Biochemist: How does our starting design, a 73-residue minibinder, sit on its target, a Vibrio adenylyltransferase/cytidyltransferase family protein?

Target, possibly a single domain: MDFACIHGRFQPFHNEHLEYLMMAKSKCEHIIIGITQPDINSLSSIYGIRKRVSSIDNPLTYNQRVEMITRVLDYFKVDKNSYSFIMFDIDDPEKIKENLNLSCKCYTTIREEWNNKKIQTLMSLGYQVEVLKEDYSPTRITSTNIREKVLNGDESWKDDVPKGCSDYLEEIDFVSVLNKNLS

Starting design: MTDEEIERELLIILRAALEAYRKFRKLKRKYGNEPRSKHKYERIEEAFRDGFIDILDLIGAARERRKRREAAQ

Structure prediction before any mutation:
Amino acid sequence: MDFACIHGRFQPFHNEHLEYLMMAKSKCEHIIIGITQPDINSLSSIYGIRKRVSSIDNPLTYNQRVEMITRVLDYFKVDKNSYSFIMFDIDDPEKIKENLNLSCKCYTTIREEWNNKKIQTLMSLGYQVEVLKEDYSPTRITSTNIREKVLNGDESWKDDVPKGCSDYLEEIDFVSVLNKNLS
Amino acid sequence: MTDEEIERELLIILRAALEAYRKFRKLKRKYGNEPRSKHKYERIEEAFRDGFIDILDLIGAARERRKRREAAQ
């Protein structure tokens, strides 16, 4: 079976993430969806300073991100046997090797200089990496801007995310989730 | 047209369809509840949803044919 991997924080998942997922999925039989920064609680409760920044930028748990993306893929009728999820801890590269076979090709996008460091890390571990898109456009969709719109009551955030994602975020009262993390 | 060429053309089509879908969703959010046109917006959205799966299936079929030819060499 031909496996490939994508990865991202998905806080939240948005329409450019959908493009990334679908383009990668078209190139394999099974797509592994790697969720970066999967444990949002362990470091913040112990070390404060690191988690204060991480908590602001990481409102959704691993399991919430899995459910959110599953709702999107269900909406698009994607075969449940054609995808799976892993914790993709880019800050602990040896854990990546434990969870992801080296034969699995990694697809990525480049939007910032930080993405190049991620690519270097994956290649040093022995993975093949293919860049699907470079997009430095100031008009690109970002999860940070989506979270800002939600906090400000700007309903246009729904234009930036797929329907399965917007349904899930409304169901969990995402504005309440975001406000909890501001305190 | 080779299976590799079919794959490449279908990938171009998939990317274009994803962009068109995003533009359509913006319109539907703004105008999709207008009583006279609501059913048309819903029908178009269903066509997009079904079309993505069909495109992915066609790409997969072309890829499988290519693999079988390469294995027979």
């Amino acid at each position: 079976m031909d496996f490939a991997c994508i990865h991202g924080r998905f806080q939240p998942f948005h329409n450019e993430h959908l493009e990334y997922l679908m383009m990668a999925k078209s190139k394999c039989e099974h797509i592994i969806i790697g969720i970066t920064q999967p444990d949002i609680n362990s470091l913040s409760s112990i070390y404060g300073i690191r988690k204060r920044v991480s908590s602001i930028d990481n409102p959704l748990t691993y399991n919430q991100r899995v459910e959110m993306i599953t709702r999107v893929l269900d909406y698009f009728k994607v075969d449940k046997n054609s995808y799976s999820f892993i914790m993709f801890d880019i800050d602990d590269p040896e854990k990546i090797k434990e969870n992801l076979n080296l034969s699995c090709k990694c697809y990525t996008t480049i939007r910032e200089e930080w993405n190049n460091k991620k690519i270097q890390t994956l290649m040093s571990l022995g993975y093949q990496v293919e860049v699907l898109k470079e997009d430095y456009s100031p008009t690109r969709i970002t999860s940070t801007n989506i979270r800002e719109k939600v906090l400000n009551g700007d309903e246009s955030w729904k234009d930036d995310v797929p329907k399965g994602c917007s349904d899930y975020l409304e169901e969990i009262d995402f504005v309440s989730v975001l406000n909890k993390n501001l305190s | 047209m080779t299976d590799e060429e079919i794959e490449r053309e279908l990938l171009i089509i998939l990317r274009a369809a994803l962009e068109a879908y995003r533009k359509f969703r913006k319109l539907k959010r703004k105008y999709g509840n207008e009583p006279r046109s609501k059913h048309k917006y819903e029908r178009i959205e269903e066509a997009f949803r079904d079309g993505f799966i069909d495109i992915l299936d066609l790409i997969g079929a072309a890829r499988e044919r290519r693999k079988r030819r390469e294995a027979a060499q």

Structural biologist: All structures and outcomes here are computed, with no binding measured. Residues are the binder's unless I say target. Helix 1, including L14 through R29, lies across target E19, M22 and M23 and reaches target D159. Helix 2, including E45 through K67, covers target Y75 to V78 and extends past target S26.

Biochemist: E19 in helix 1 has no steady target contact. Would the binder bind better or worse after E19→R?

Structural biologist: Better, by prediction, so this becomes the running best. R19 forms a salt bridge with target E19, which probably outweighs having the positive target K133 nearby.

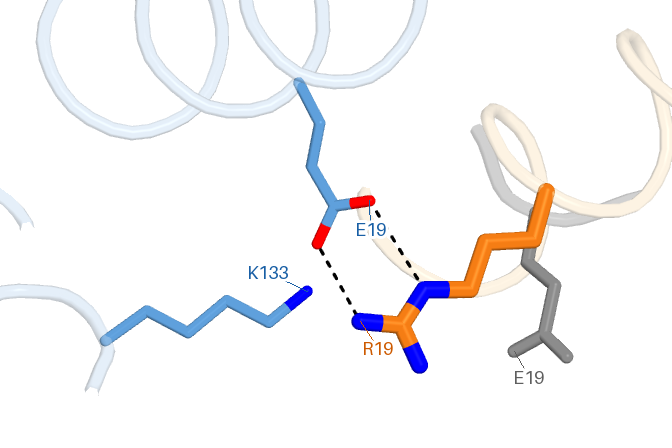
E19→R, with the old side chain gray, the new one orange, and target E19 and K133 blue. Dashes in these pictures mark polar contacts in a single prediction; the text counts only contacts that most of the models share.

Biochemist: R22 touches target N15 and pairs with target E16 and E19, while E45 hydrogen-bonds to target Y75. Would R22→V + E45→L bind any differently from the running best?

Structural biologist: Yes, more weakly in the model. V22 still touches target N15 but has no salt bridges, L45 hardly reaches target Y75, and E46 loses target K77. Lost polar contacts may be responsible, though this design cannot separate the substitutions.

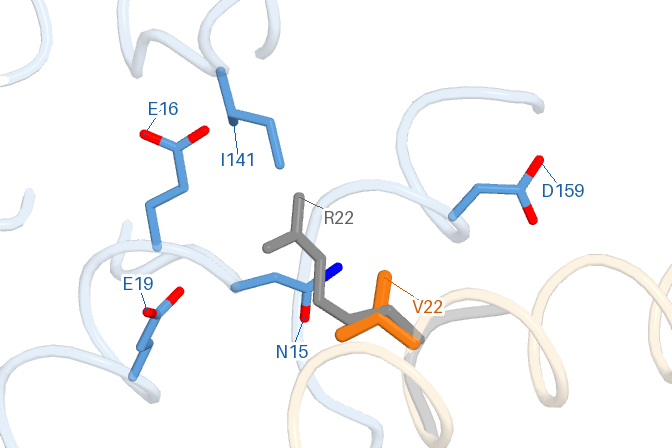
R22→V beside target N15, E16 and E19.

Biochemist: R63 in helix 2 bonds to the backbone of target S26 and touches target C28. How does E45→L + R63→Y compare with the running best?

Structural biologist: It probably underperforms by a wide margin. No reliable bound arrangement emerges, so there are no contacts to explain the drop.

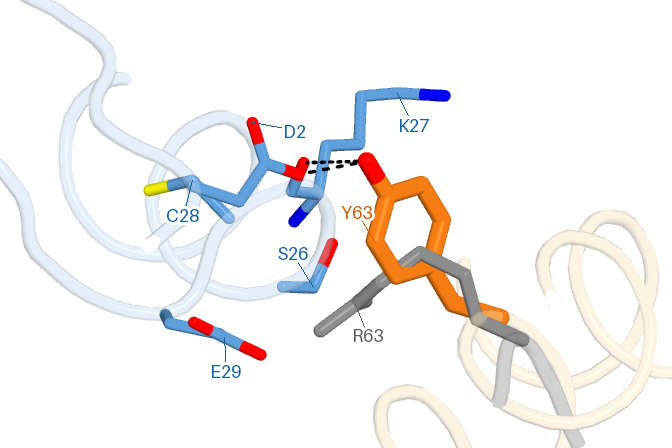
R63→Y beside target S26, K27 and C28.

Biochemist: R15 pairs with target E19 and touches target M23, and R25 rests against target K163. Does R15→K + R25→K improve binding?

Structural biologist: No, predicted binding declines. K15 keeps target M23 but loses the salt bridge, and K25 bonds to the backbone of target V161. Positive charge alone seems insufficient at one or both positions.

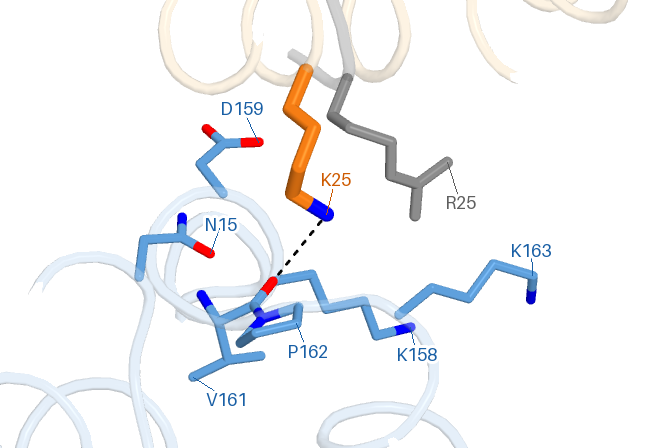
R25→K beside target V161 and K163.

Biochemist: L14 lies against target M23. Is binding better or worse after L14→R?

Structural biologist: Far worse, apparently, as the model cannot place the binder with confidence. A charge is probably hard to accommodate against that greasy methionine.

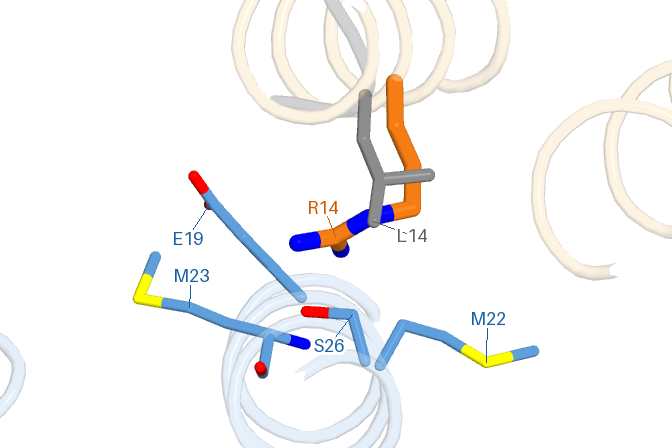
L14→R beside target M22 and M23.

Biochemist: I59 in helix 2 touches target S26. Would I59→H bind any differently?

Structural biologist: Yes, it is expected to bind more weakly. H59 bonds to the backbone of target S26, while R63 loses that bond and shifts to target D2 and K27. Histidine may simply displace a useful neighbour.

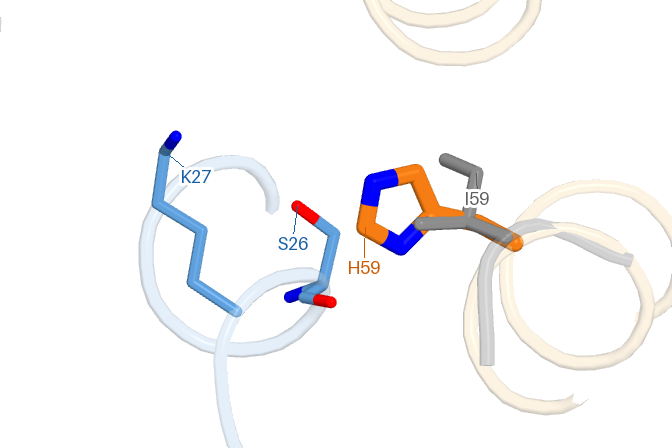
I59→H beside target S26 and K27.

Biochemist: L56 nestles against target M22 and S26. How do you rate L56→Y against the running best?

Structural biologist: It probably underperforms. Y56 keeps both partners, adds target K25 and bonds to the backbone of target M22, but I53 loses target V78. The larger ring may disturb how helix 2 sits.

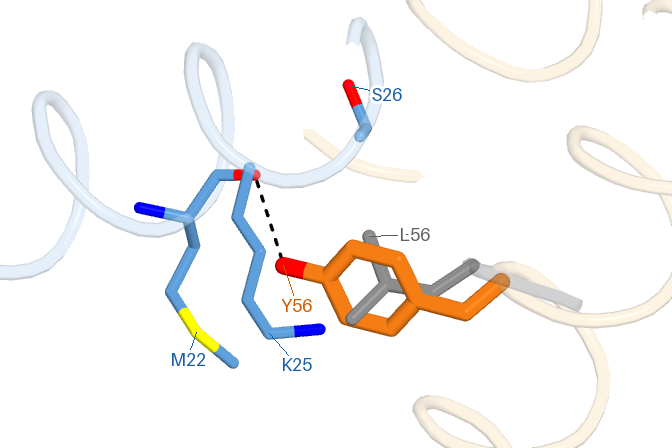
L56→Y beside target M22, K25 and S26.

Biochemist: F52 meets the ring of target F76. Does the F52→R version bind better?

Structural biologist: No, computed binding declines sharply, and the binder's placement is uncertain. Trading a nonpolar ring contact for a charge is the likely cost.

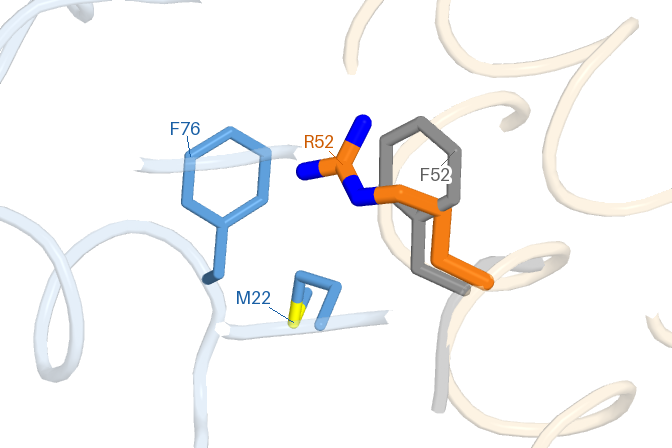
F52→R, laid onto the earlier design's pose, beside target M22 and F76.

Biochemist: E45 both touches and hydrogen-bonds to target Y75. Would E45→R be better or worse?

Structural biologist: Much worse in the prediction, with no dependable complex. Arginine cannot accept a hydrogen bond as glutamate can, and nearby target K163 may repel it.

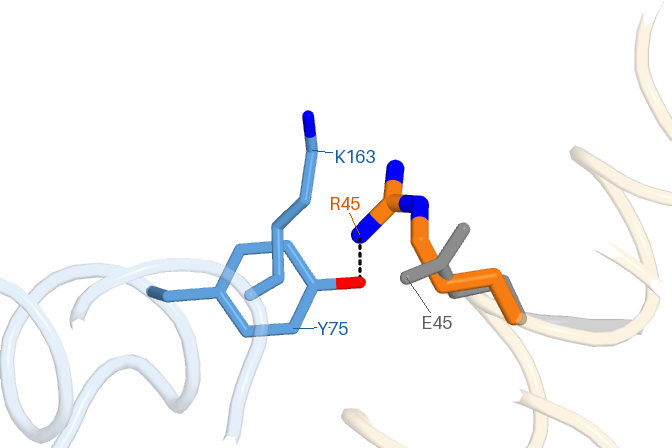
E45→R beside target Y75 and K163.

Biochemist: Back at F52, against target F76, would F52→Y change binding?

Structural biologist: Yes, modelled binding is weaker. Y52 still meets target F76, and R25 gains bonds to the target backbone, so the contacts don't explain it. Perhaps the hydroxyl is unwelcome in nonpolar surroundings.

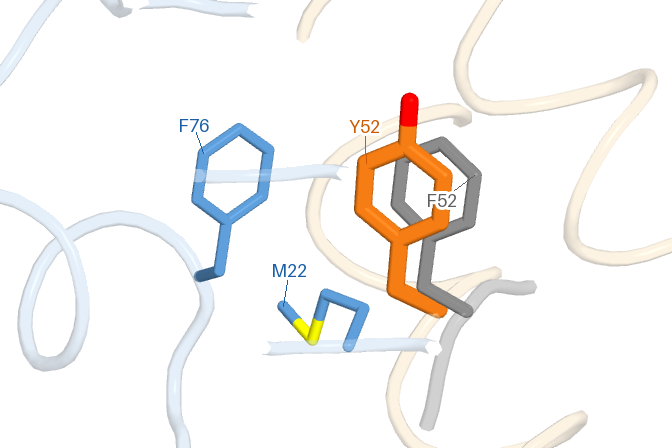
F52→Y beside target M22 and F76.

Biochemist: The binder's L18 touches target E19 and M22. How does L18→I compare?

Structural biologist: It probably matches the running best, and is not kept. I18 holds the same partners, while Y21 gains contacts and R29 slips off target K158. Either similarly sized hydrophobic side chain seems to fit.

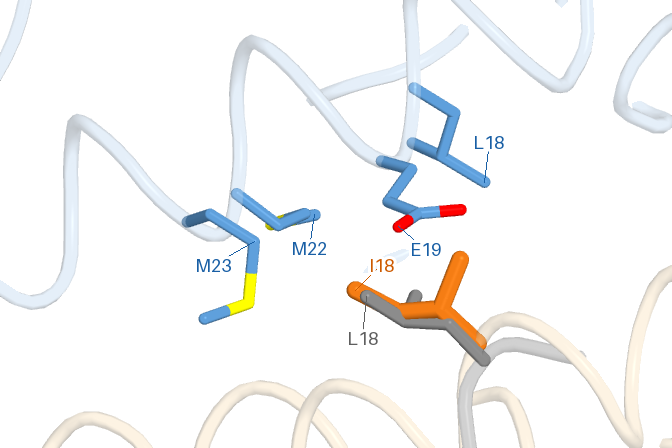
L18→I beside target E19 and M22.

Biochemist: R49 lies against target Y75 and bonds to its backbone, close to the like-charged target K77. Does R49→W improve binding?

Structural biologist: No, predicted binding falls steeply, leaving no trustworthy placement. The rigid ring may be unable to reproduce arginine's reach to that backbone.

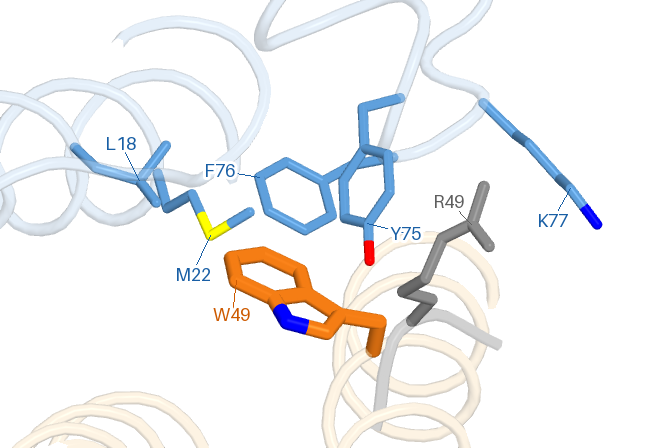
R49→W beside target Y75, F76 and K77.

Biochemist: Given R22's contacts with target N15, E16 and E19, would R22→V alone be better or worse?

Structural biologist: Neither, predicted binding is similar, and R22 stays. V22 touches only target N15, so those salt bridges look dispensable. That points to E45→L as the likely liability when the two are combined.

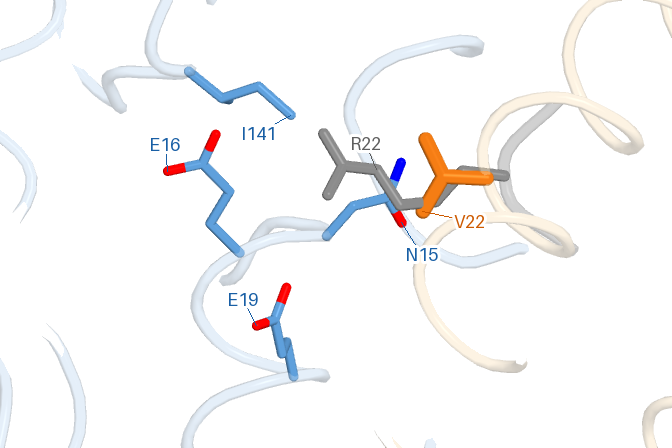
R22→V beside target N15, E16 and E19.

Biochemist: R29 touches target K158 and forms a salt bridge with target D159. Would R29→A bind any differently?

Structural biologist: Yes, more weakly, the model suggests. A29 only grazes target D159, K26 loses that residue, and E46 loses target K77. The long, positive side chain probably secures this end of helix 1.

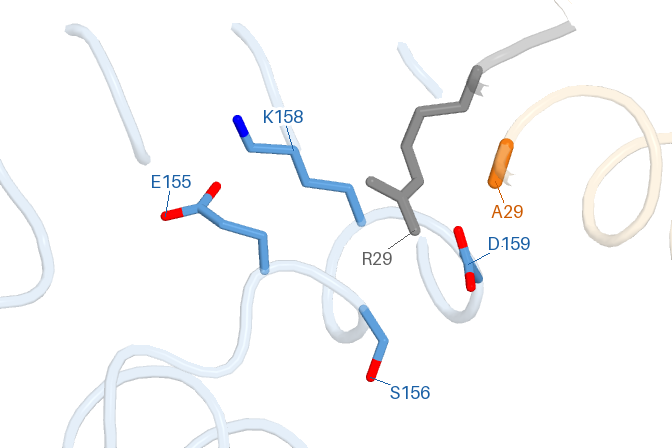
R29→A beside target K158 and D159.

Biochemist: Consider E45 and its bond to target Y75 again. How does E45→Y fare?

Structural biologist: It probably falls far short of the running best. Y45 touches target Y75 and K163, but the hydrogen bond is gone, as is E46's bridge to target K77. Bulk seems a poor replacement for the acid.

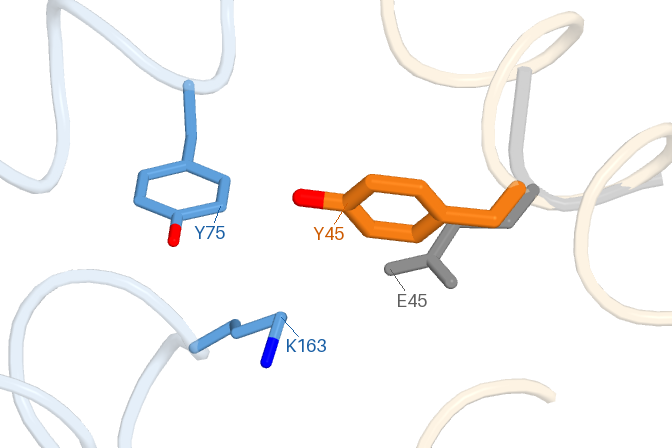
E45→Y beside target Y75 and K163.

Biochemist: At that same contact with target Y75, does E45→D improve binding?

Structural biologist: Yes, predicted binding improves, and D45 joins R19 in the running best. D45 keeps the hydrogen bond without pressing on the ring, and R49 gains target F76. The shorter acid may make that bond with a better fit.

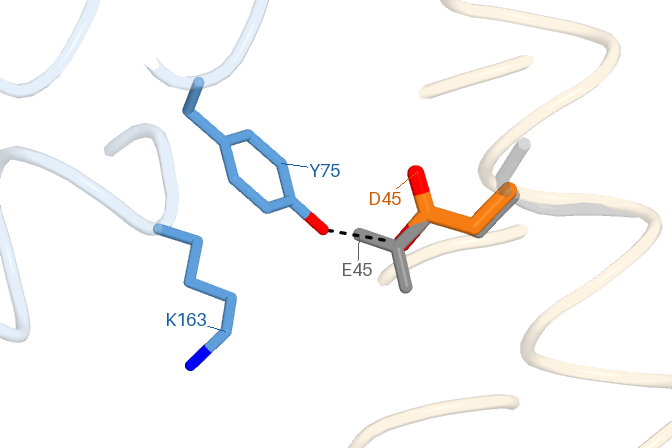
E45→D beside target Y75 and K163.

Biochemist: L11 in helix 1 touches target M23, and R22 now bonds to the backbone of target N15 besides its earlier contacts. Is L11→A + R22→F better or worse?

Structural biologist: Better, as computed, and both are carried forward. A11 scarcely reaches target M23, F22 rests on target N15 and L18, and F52 and L56 gain target M22. Improved nonpolar packing is plausible, but neither substitution can be credited alone.

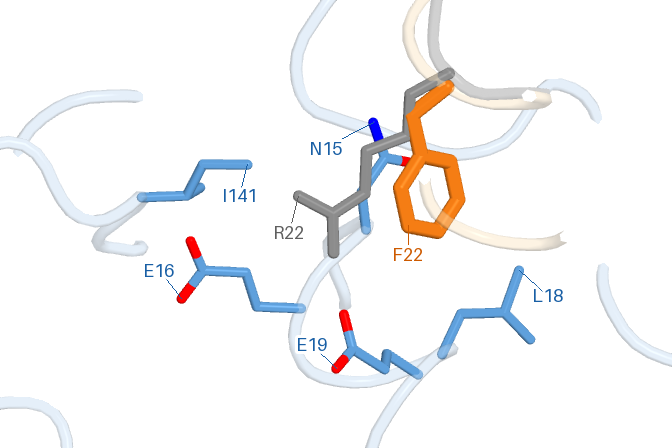
R22→F beside target N15, E16, L18 and E19.

Biochemist: R15 lies against target E19 and M23, and D45 bonds to target Y75. Would R15→A + D45→A bind any differently?

Structural biologist: Yes, far more weakly by prediction. A15 just brushes target M23, A45 has no steady partner, and L14, E46 and L56 lose contacts. Removing the acid probably matters, given the other designs at position 45, but losing R15 may contribute.

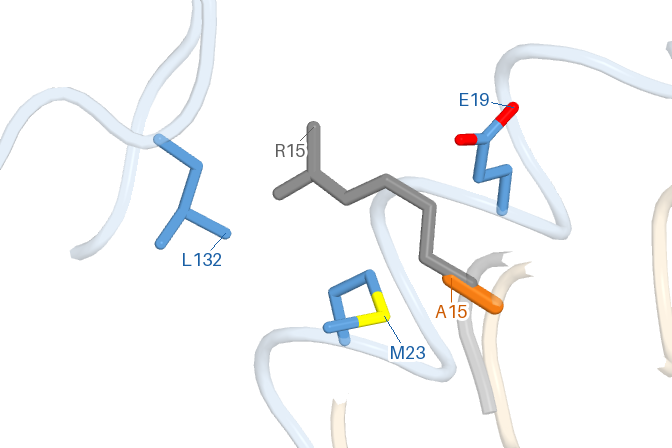
R15→A beside target E19, M23 and L132.

Biochemist: Which design is best overall?

Structural biologist: The one carrying L11→A + E19→R + R22→F + E45→D. It has a confidently modelled interface and is predicted to be far better than the start.

Its sequence: MTDEEIERELAIILRAALRAYFKFRKLKRKYGNEPRSKHKYERIDEAFRDGFIDILDLIGAARERRKRREAAQ

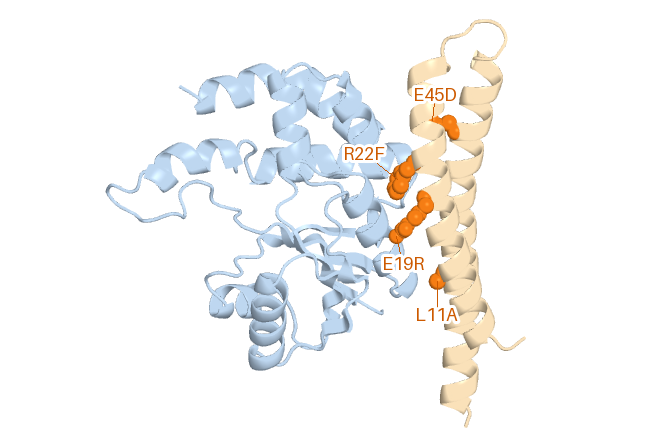
The whole final complex, with the target pale blue, the binder pale orange, and side chains that differ from the start as orange spheres.

Biochemist: So what does this target want from a binder?

Structural biologist: The predictions favor a nonpolar centre, with L14, leucine or isoleucine at 18, F52 and L56 covering target M22, M23 and F76, and I59 against target S26. Around it they favor a short acid at 45 for target Y75, R49 for that tyrosine's backbone, and arginines at 19 and 29 for target E19 and D159. Position 22 needs no charge, and phenylalanine does well there alongside A11.

They argue against arginine at 14 or 52, tyrosine at 52 or 56, histidine at 59, tryptophan at 49, lysines at both 15 and 25, trimming R29, and giving up the acid at 45. An added hydrogen bond or a larger contact is no guarantee of better predicted binding, especially when neighbouring residues lose their own partners.